Substitutions in a minibinder directed against a helix-turn-helix domain-containing protein

The target was a helix-turn-helix domain-containing protein from Alphaproteobacteria.

Target sequence: MSEMSDPVLPPAPFTPETLAERWDCSPEHVRTLCKQGRLRSFKIGRGMYRVPVDAVAEYENPGKTALKG

Starting binder sequence: EVLSLLTFLVTLNGRPLTVYVAIYRDDDEPDKAKLQITIFRDGKQIAVKVVDEYKPDGRIVRVKLPDGDVVEVTPLGNYIIVRAGKNVYIRRLQ

A model of the two together, with the target as the first chain:
């Protein structure tokens, strides 16, 4: 069961550029949210931010996520 | 510059983890590629490991998690192999 794992690739995290396209804002705005800790993210190297898909969902619907804890 | 980023959804001891494997260069060290492994559990980063020189030579990179479990990441040729307990995941680099 666990060894038969290839039907669906997990979604790639957003870059500031792809997320800015989704939100119709600038990539610099997205980077600022990441640097301020307002948008959950991780860095590759010294400053190439990536935003997990669940972090975007949480940001877009914080009431739902915040109630769970 | 991120050269490649692979995402693995793995299971370790019944718990799902997301493992990001990045090959990248720092702007101030453009002559060598580096490997970064970042691991999330339940939406939280629980581990990160940076290897200063990426080599696809089959050496195993071990990432220790806070609970003592280990995720193994093996670059080999054009592939990245992730082992989490008895489960093995293989993805081809772009």
């Amino acid at each position: 069961m666990s060894e038969m794992s290839d039907p669906v690739l997990p979604p790639a995290p957003f870059t500031p550029e792809t997320l800015a396209e989704r939100w119709d804002c600038s990539p610099e705005h997205v980077r600022t949210l990441c640097k301020q800790g307002r948008l959950r993210s991780f860095k590759i190297g010294r400053g190439m931010y990536r935003v997990p898909v669940d972090a975007v969902a949480e940001y877009e619907n914080p009431g739902k996520t915040a109630l769970k804890g | 510059e991120v050269l490649s980023l692979l995402t693995f959804l793995v299971t370790l001891n019944g718990r799902p983890l997301t493992v990001y494997v990045a090959i990248y260069r720092d702007d101030d060290e453009p002559d060598k590629a580096k490997l970064q492994i970042t691991i999330f559990r339940d939406g939280k980063q629980i581990a990160v490991k940076v290897v200063d020189e990426y080599k696809p030579d089959g050496r195993i990179v071990r990432v220790k998690l806070p609970d003592g479990d280990v995720v193994e990441v093996t670059p080999l040729g054009n592939y990245i192999i992730v082992r989490a307990g008895k489960n093995v995941y293989i993805r081809r680099l772009q």

All structures and outcomes described here were computed, and none was confirmed by experiment.

(1) The first variant combined Glu1Gln, Val2Ala, Tyr24Ala and Gln36Leu. In the binder's first strand, Glu1 grazed target Met48, and Val2 lay against target Ile44, Met48 and Arg50. Tyr24, in the second strand, covered target Ile44, Gly45 and Met48, while Gln36, in the third, hydrogen-bonded to the target backbone at Lys43 and Gly45. The variant was predicted to bind far less avidly than the starting binder, which remained the working design. It could not be placed reliably on the target. The alanines removed nonpolar surface and leucine has no hydrogen-bonding side chain, but the responsibility of each substitution could not be separated.

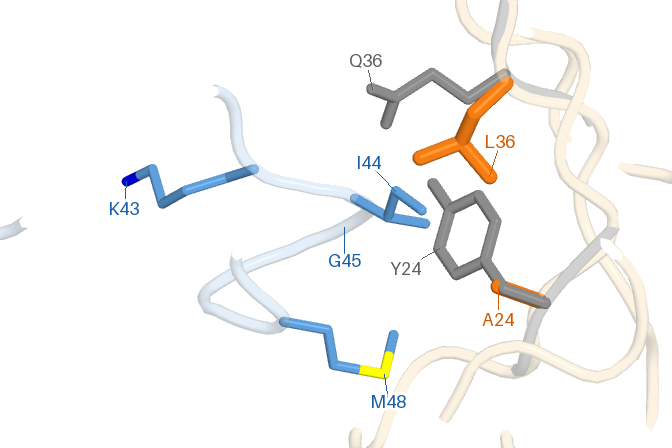
Binder substitutions Gln36Leu and Tyr24Ala, laid onto the earlier design's pose near target Lys43, Ile44, Gly45 and Met48, with old side chains in gray, new ones in orange and target residues in blue. Throughout, dashed lines are the polar contacts of just the one model drawn; the text counts only contacts that most of the models share.

(2) Asp26Glu lengthened an acidic residue in a binder loop that made only marginal contact with target Gly45 and Arg46. Under this substitution the predicted interface became stronger, and the variant became the working design. Glu26 rested against target Arg46, formed a salt bridge with it and hydrogen-bonded to its backbone. The additional methylene group probably gave the carboxylate the reach that aspartate had lacked.

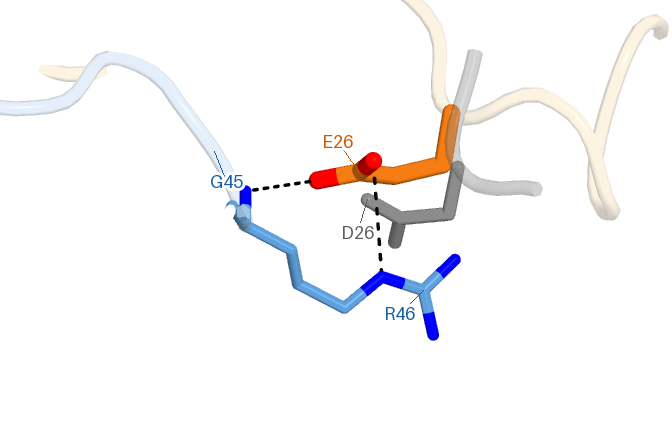
Binder substitution Asp26Glu with target Gly45 and Arg46.

(3) Arg91His altered the binder's eighth strand, where the arginine lay against target Leu9. Binding was predicted to be essentially unaffected, and the working design was kept. His91 only brushed target Pro7 and Leu9, which suggested that close contact here contributed little.

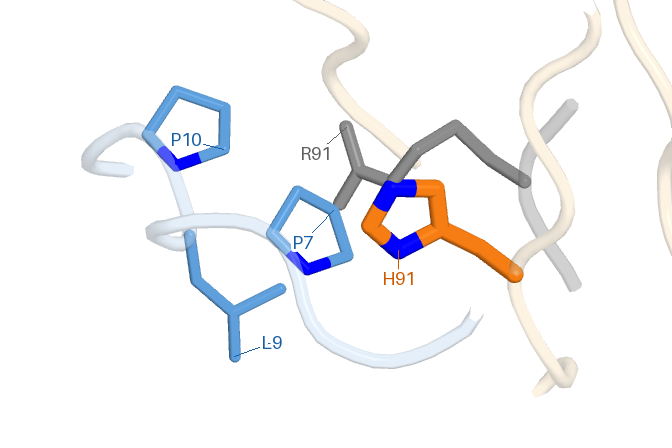
Binder substitution Arg91His with target Pro7, Leu9 and Pro10.

(4) Tyr20Leu replaced an aromatic residue in the binder's second strand that contacted target Pro13 and Phe42. Relative to the working design, it made the modelled interaction weaker and was not retained. Leu20 still met target Phe42 but not Pro13. In addition, binder Leu5 lost contact with target Arg50, and binder Thr38 with target Phe42. A flat aromatic ring suits both proline and phenylalanine, and the smaller, branched leucine apparently could not span the two.

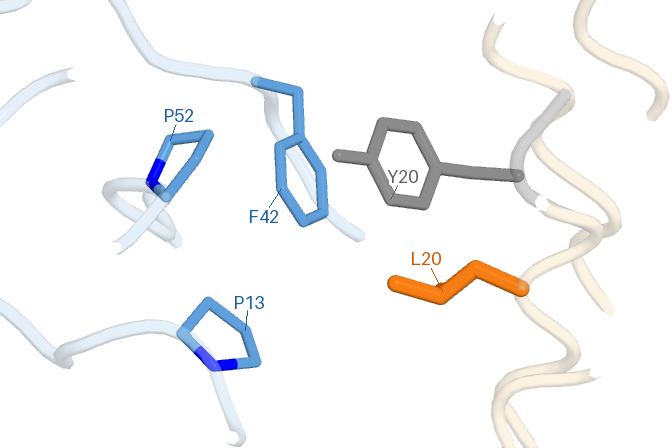
Binder substitution Tyr20Leu with target Pro13, Phe42 and Pro52.

(5) Tyr20Met put a flexible side chain in place of the same ring, between target Pro13 and Phe42. The computed association deteriorated, so Tyr20 stayed. Met20 touched target Phe42 and Ile44, and binder Leu9 gained target Val8, but the Pro13 contact and the same two neighboring contacts were again lost. The shared pattern suggested that tyrosine both bridged two target residues and helped to seat the surrounding binder surface.

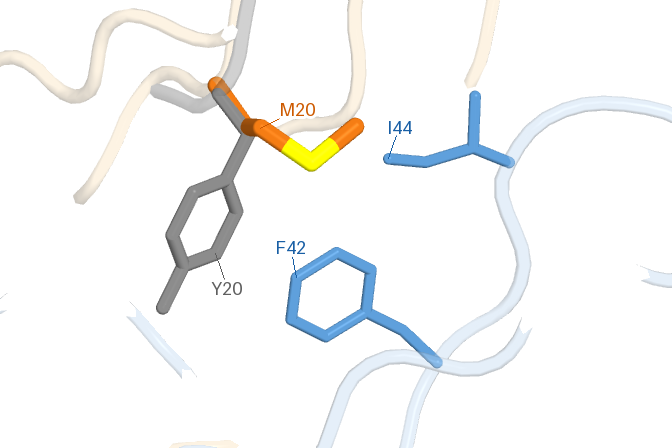
Binder substitution Tyr20Met with target Phe42 and Ile44, the old binder laid onto the new pose.

(6) Gln36Lys exchanged the binder amide that hydrogen-bonded to the backbone of target Lys43 and Gly45 for a charged amine. This tended to worsen predicted binding, and the working design was unchanged. Lys36 lay along target Ile44 and hydrogen-bonded to the backbone of Lys43 and Ile44, but no longer to Gly45. Glutamine can both donate and accept hydrogen bonds, whereas lysine only donates, and it was probably a poorer match for this stretch of backbone.

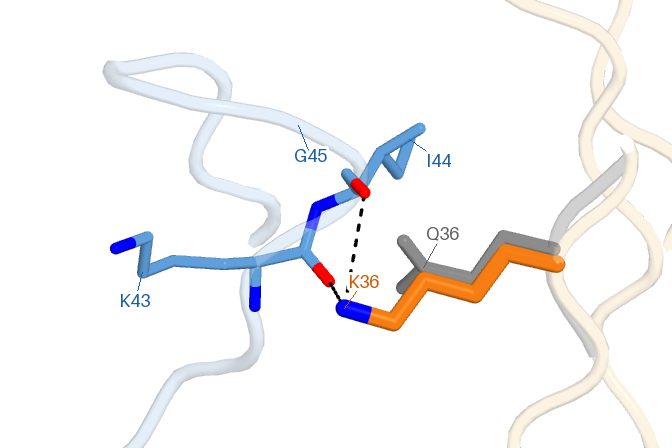
Binder substitution Gln36Lys with target Lys43, Ile44 and Gly45.

(7) Leu9Tyr enlarged a residue in the binder's first strand that rested on target Pro10. The variant was expected to bind about as avidly as the working design and was not adopted. Tyr9 extended over both Pro10 and Pro11 of the target. Aromatic rings often stack well with proline, but the added contact brought no evident gain here.

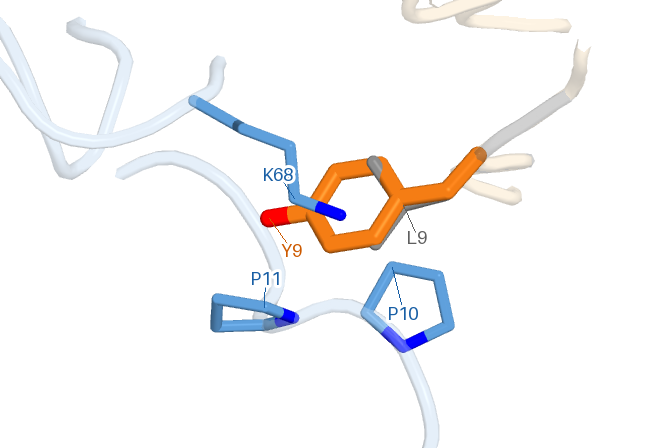
Binder substitution Leu9Tyr with target Pro10, Pro11 and Lys68, the old binder laid onto the new pose.

(8) Glu1Leu, Val2Tyr, Leu9Phe and Phe40Leu were introduced together. Binder Glu1 had skimmed target Met48, Val2 had contacted target Ile44 and Met48, and Leu9 had rested on target Pro10. Phe40, in the binder's third strand, had met target Phe42 and Pro52. Under these substitutions the predicted interface became weaker, and the set was discarded. Neither Leu1 nor Tyr2 held a lasting contact, and Leu40 kept target Pro52 but lost Phe42. Binder Phe9 covered target Pro10 and Pro11, and binder Leu3 picked up target Ile44. The losses at positions 2 and 40 plausibly outweighed these gains, although neither was isolated.

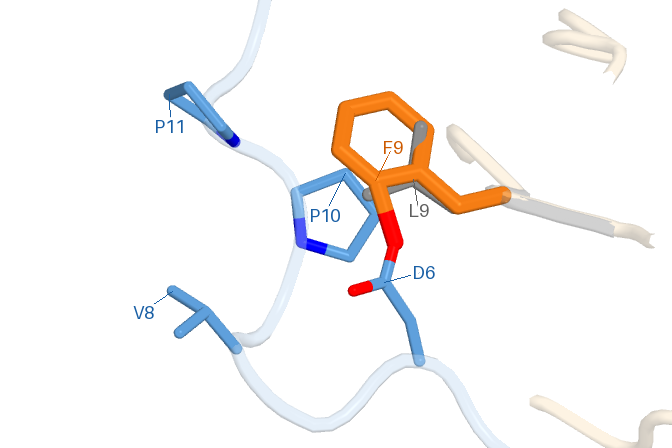
Binder substitution Leu9Phe with target Asp6, Val8, Pro10 and Pro11, the old binder laid onto the new pose.

(9) Phe40Trp enlarged the binder ring that lay against target Phe42 and Pro52. The prediction left binding about where it had been, and the working design was kept. Trp40 preserved both contacts and also reached target Arg40 and Ser41. The site evidently had room for a larger ring, but the wider footprint gave no clear advantage.

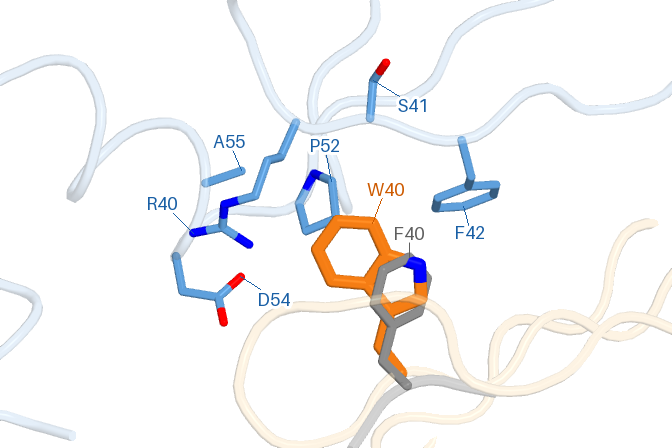
Binder substitution Phe40Trp with target Arg40, Ser41, Phe42, Pro52, Asp54 and Ala55.

(10) Gln36Glu placed a carboxylate of nearly the same shape where the binder amide bonded to the backbone of target Lys43 and Gly45. Relative to the working design, the computed interaction was weaker, and the substitution was dropped. Glu36 touched target Ile44 and kept the bond to Gly45 but lost that to Lys43. A charged carboxylate can only accept hydrogen bonds, so glutamate, like lysine, probably supplied just part of what glutamine offered.

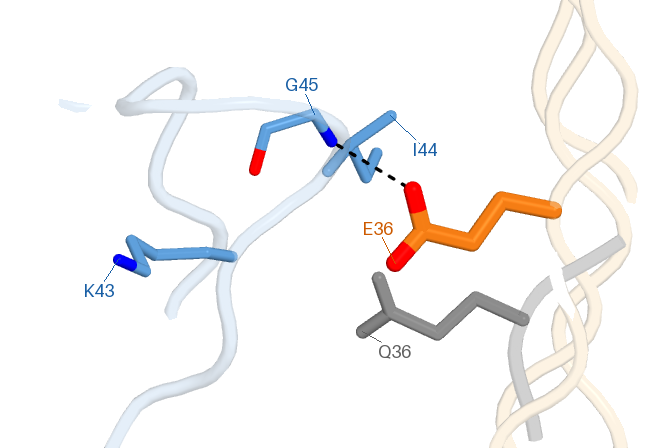
Binder substitution Gln36Glu with target Lys43, Ile44 and Gly45.

(11) Gln36Thr shortened the same binder side chain, the partner of the target backbone at Lys43 and Gly45. The modelled association deteriorated, and Gln36 was retained. Thr36 lay against target Ile44 without forming either hydrogen bond, and binder Leu5 lost its own contact with Ile44. Threonine was probably too short to bridge the two sites. All three single replacements had gained contact with Ile44, and in none did this appear to compensate for disrupting the original pair of bonds.

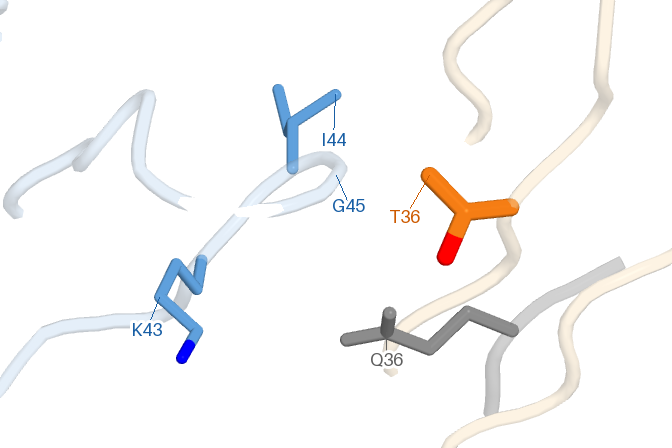
Binder substitution Gln36Thr with target Lys43, Ile44 and Gly45.

(12) Thr38Asn changed a residue in the binder's third strand that abutted target Phe42. It tended to improve predicted binding and was carried into the working design. Asn38 still lay against Phe42, while binder Glu26 lost its salt bridge with target Arg46. These contacts did not explain the improvement.

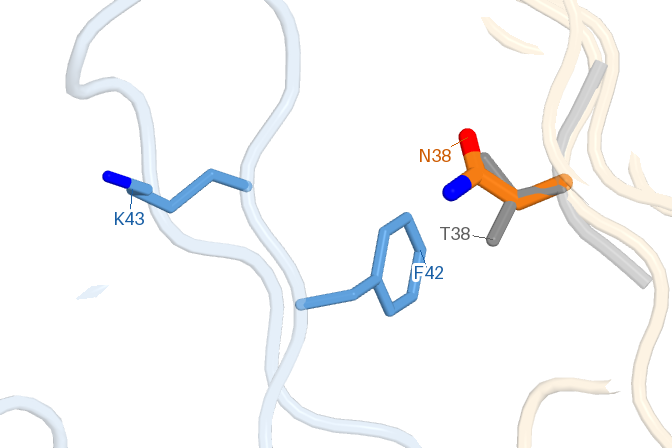
Binder substitution Thr38Asn with target Phe42 and Lys43.

(13) This variant combined Val2Glu, Leu9Tyr, Val19Ala and Phe40His. In the working design, binder Val2 touched target Ile44, Met48 and Arg50, Leu9 touched target Pro10, and Phe40 touched target Phe42. Val19, in the second strand, had no persistent target contact. The variant was predicted to bind more avidly and became the working design. Glu2 gave up Ile44 and Met48 but formed a salt bridge with target Arg50. Tyr9 covered target Pro10 and Pro11, and Ala19 made no lasting contact. His40 kept target Phe42 and hydrogen-bonded to the backbone of the target's terminal Gly69, which binder Thr18 and Tyr20 now also touched. The new polar interactions were plausible sources of the gain, since Leu9Tyr alone had earlier made little difference, but no single substitution could be credited.

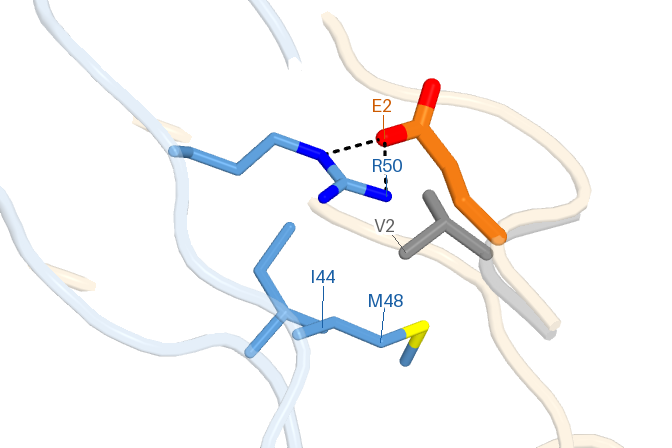
Binder substitution Val2Glu with target Ile44, Met48 and Arg50.

(14) Leu5Ala, Tyr20Trp, His40Tyr and Arg91Phe were made together. Leu5, in the binder's first strand, had contacted target Pro13, Ile44 and Arg50, and Tyr20 had contacted target Pro13, Phe42 and Gly69. Binder His40 had met target Phe42 and bonded to the Gly69 backbone, while Arg91 had met target Leu9 and bonded to the Pro10 backbone. Under these substitutions the predicted interface became much weaker, and the working design stood. No dependable binding arrangement emerged. Shrinking Leu5 while enlarging two rings may have spoiled the fit around target Pro13 and Phe42, although the individual effects remained unknown.

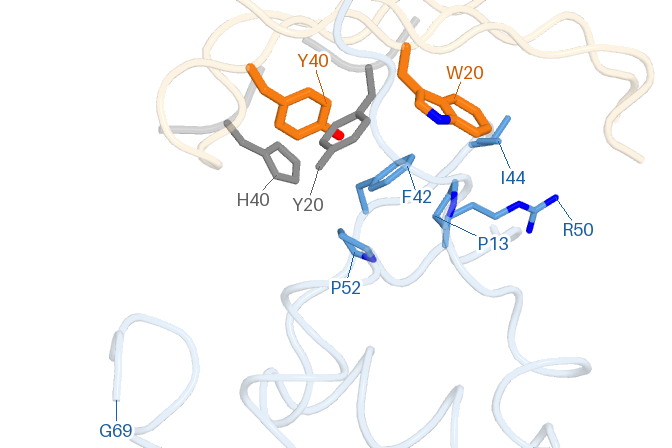
Binder substitutions Tyr20Trp and His40Tyr with target Pro13, Phe42, Ile44, Arg50, Pro52 and Gly69.

(15) Val88Ile added a methylene group to a residue in the binder's eighth strand that had no stable contact with the target. Binding was expected to be largely untouched, and the substitution was not kept. Ile88 likewise stayed clear of the target, consistent with a conservative change outside the interface.

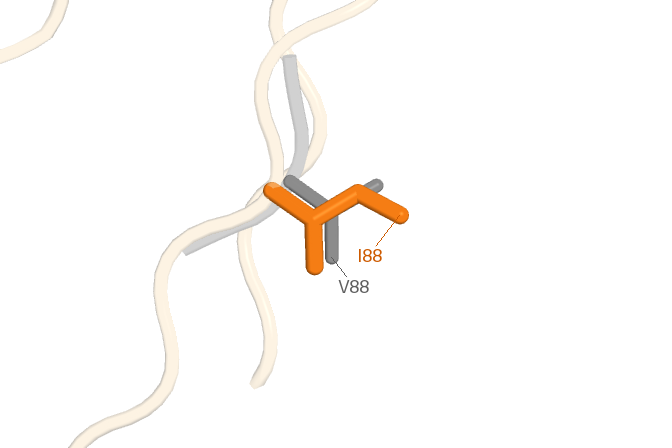
Binder substitution Val88Ile, with no target residue close enough to be drawn.

(16) Thr7Lys, Thr18Lys, Tyr24Leu and Glu26Tyr were combined. Thr7, in the binder's first strand, had rested on target Pro10 and bonded to the Pro11 backbone, and Thr18, in the second, had touched target Gly69. Binder Tyr24 had covered target Ile44, Gly45 and Met48, and Glu26 had lain against target Arg46 and bonded to its backbone. Relative to the working design, the modelled interaction was far weaker, and the set was rejected. The variant's position on the target was too uncertain for contacts to be assigned. Removing an acid and adding two lysines may have been unfavorable against this arginine-bearing surface, as may losing the Tyr24 ring, but these possibilities were not separated.

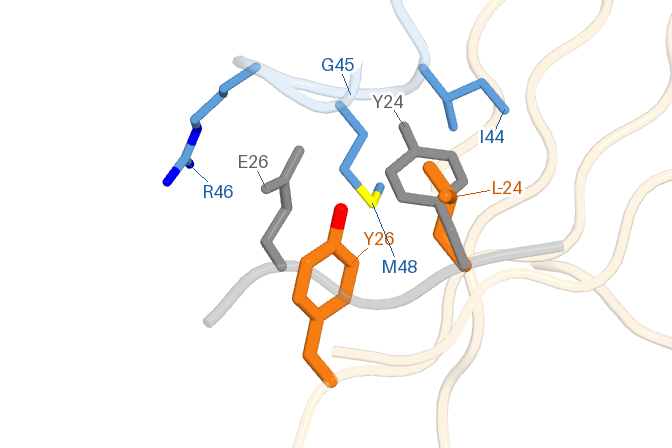
Binder substitutions Glu26Tyr and Tyr24Leu, laid onto the earlier design's pose near target Ile44, Gly45, Arg46 and Met48.

The best design overall was variant 13, which carried Val2Glu, Leu9Tyr, Val19Ala, Asp26Glu, Thr38Asn and Phe40His. It was predicted to bind far better than the starting binder, and its interface was modelled with confidence.

Final binder sequence: EELSLLTFYVTLNGRPLTAYVAIYREDDEPDKAKLQINIHRDGKQIAVKVVDEYKPDGRIVRVKLPDGDVVEVTPLGNYIIVRAGKNVYIRRLQ

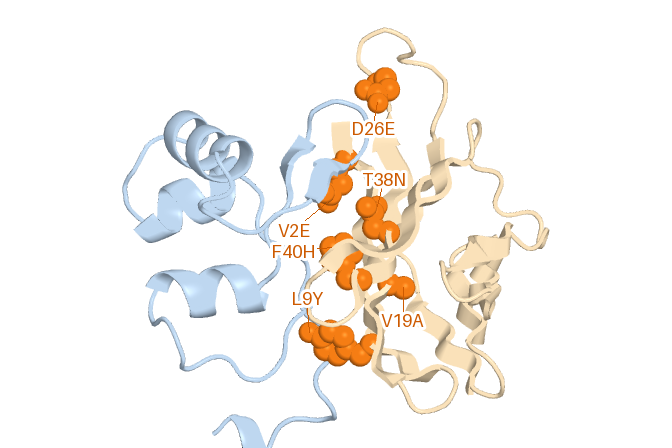
The final complex, with the target in pale blue, the binder in pale orange and side chains that differ from the start as orange spheres.

The predictions favored a binder sheet that covered target Pro13, Phe42, Ile44 and Met48 with nonpolar and aromatic side chains, here Leu5, Tyr20, Ala22 and Tyr24. Single substitutions supported tyrosine at binder position 20, glutamine at 36 to bridge the target backbone at Lys43 and Gly45, glutamate over aspartate at 26 to reach target Arg46, and asparagine over threonine at 38. In the final model, binder Glu2 and Asp28 formed salt bridges with target Arg50 and Arg46, respectively, and His40 bonded to target Gly69, although their separate contributions were untested. Binder positions 9, 40 and 91 each tolerated an alternative side chain, but wider contact at 9 or 40 did not by itself help. The predictions disfavored aliphatic replacements for Tyr20, charged or shorter replacements for Gln36, and combinations that stripped bulk from Leu5 or Tyr24 while altering other interface residues.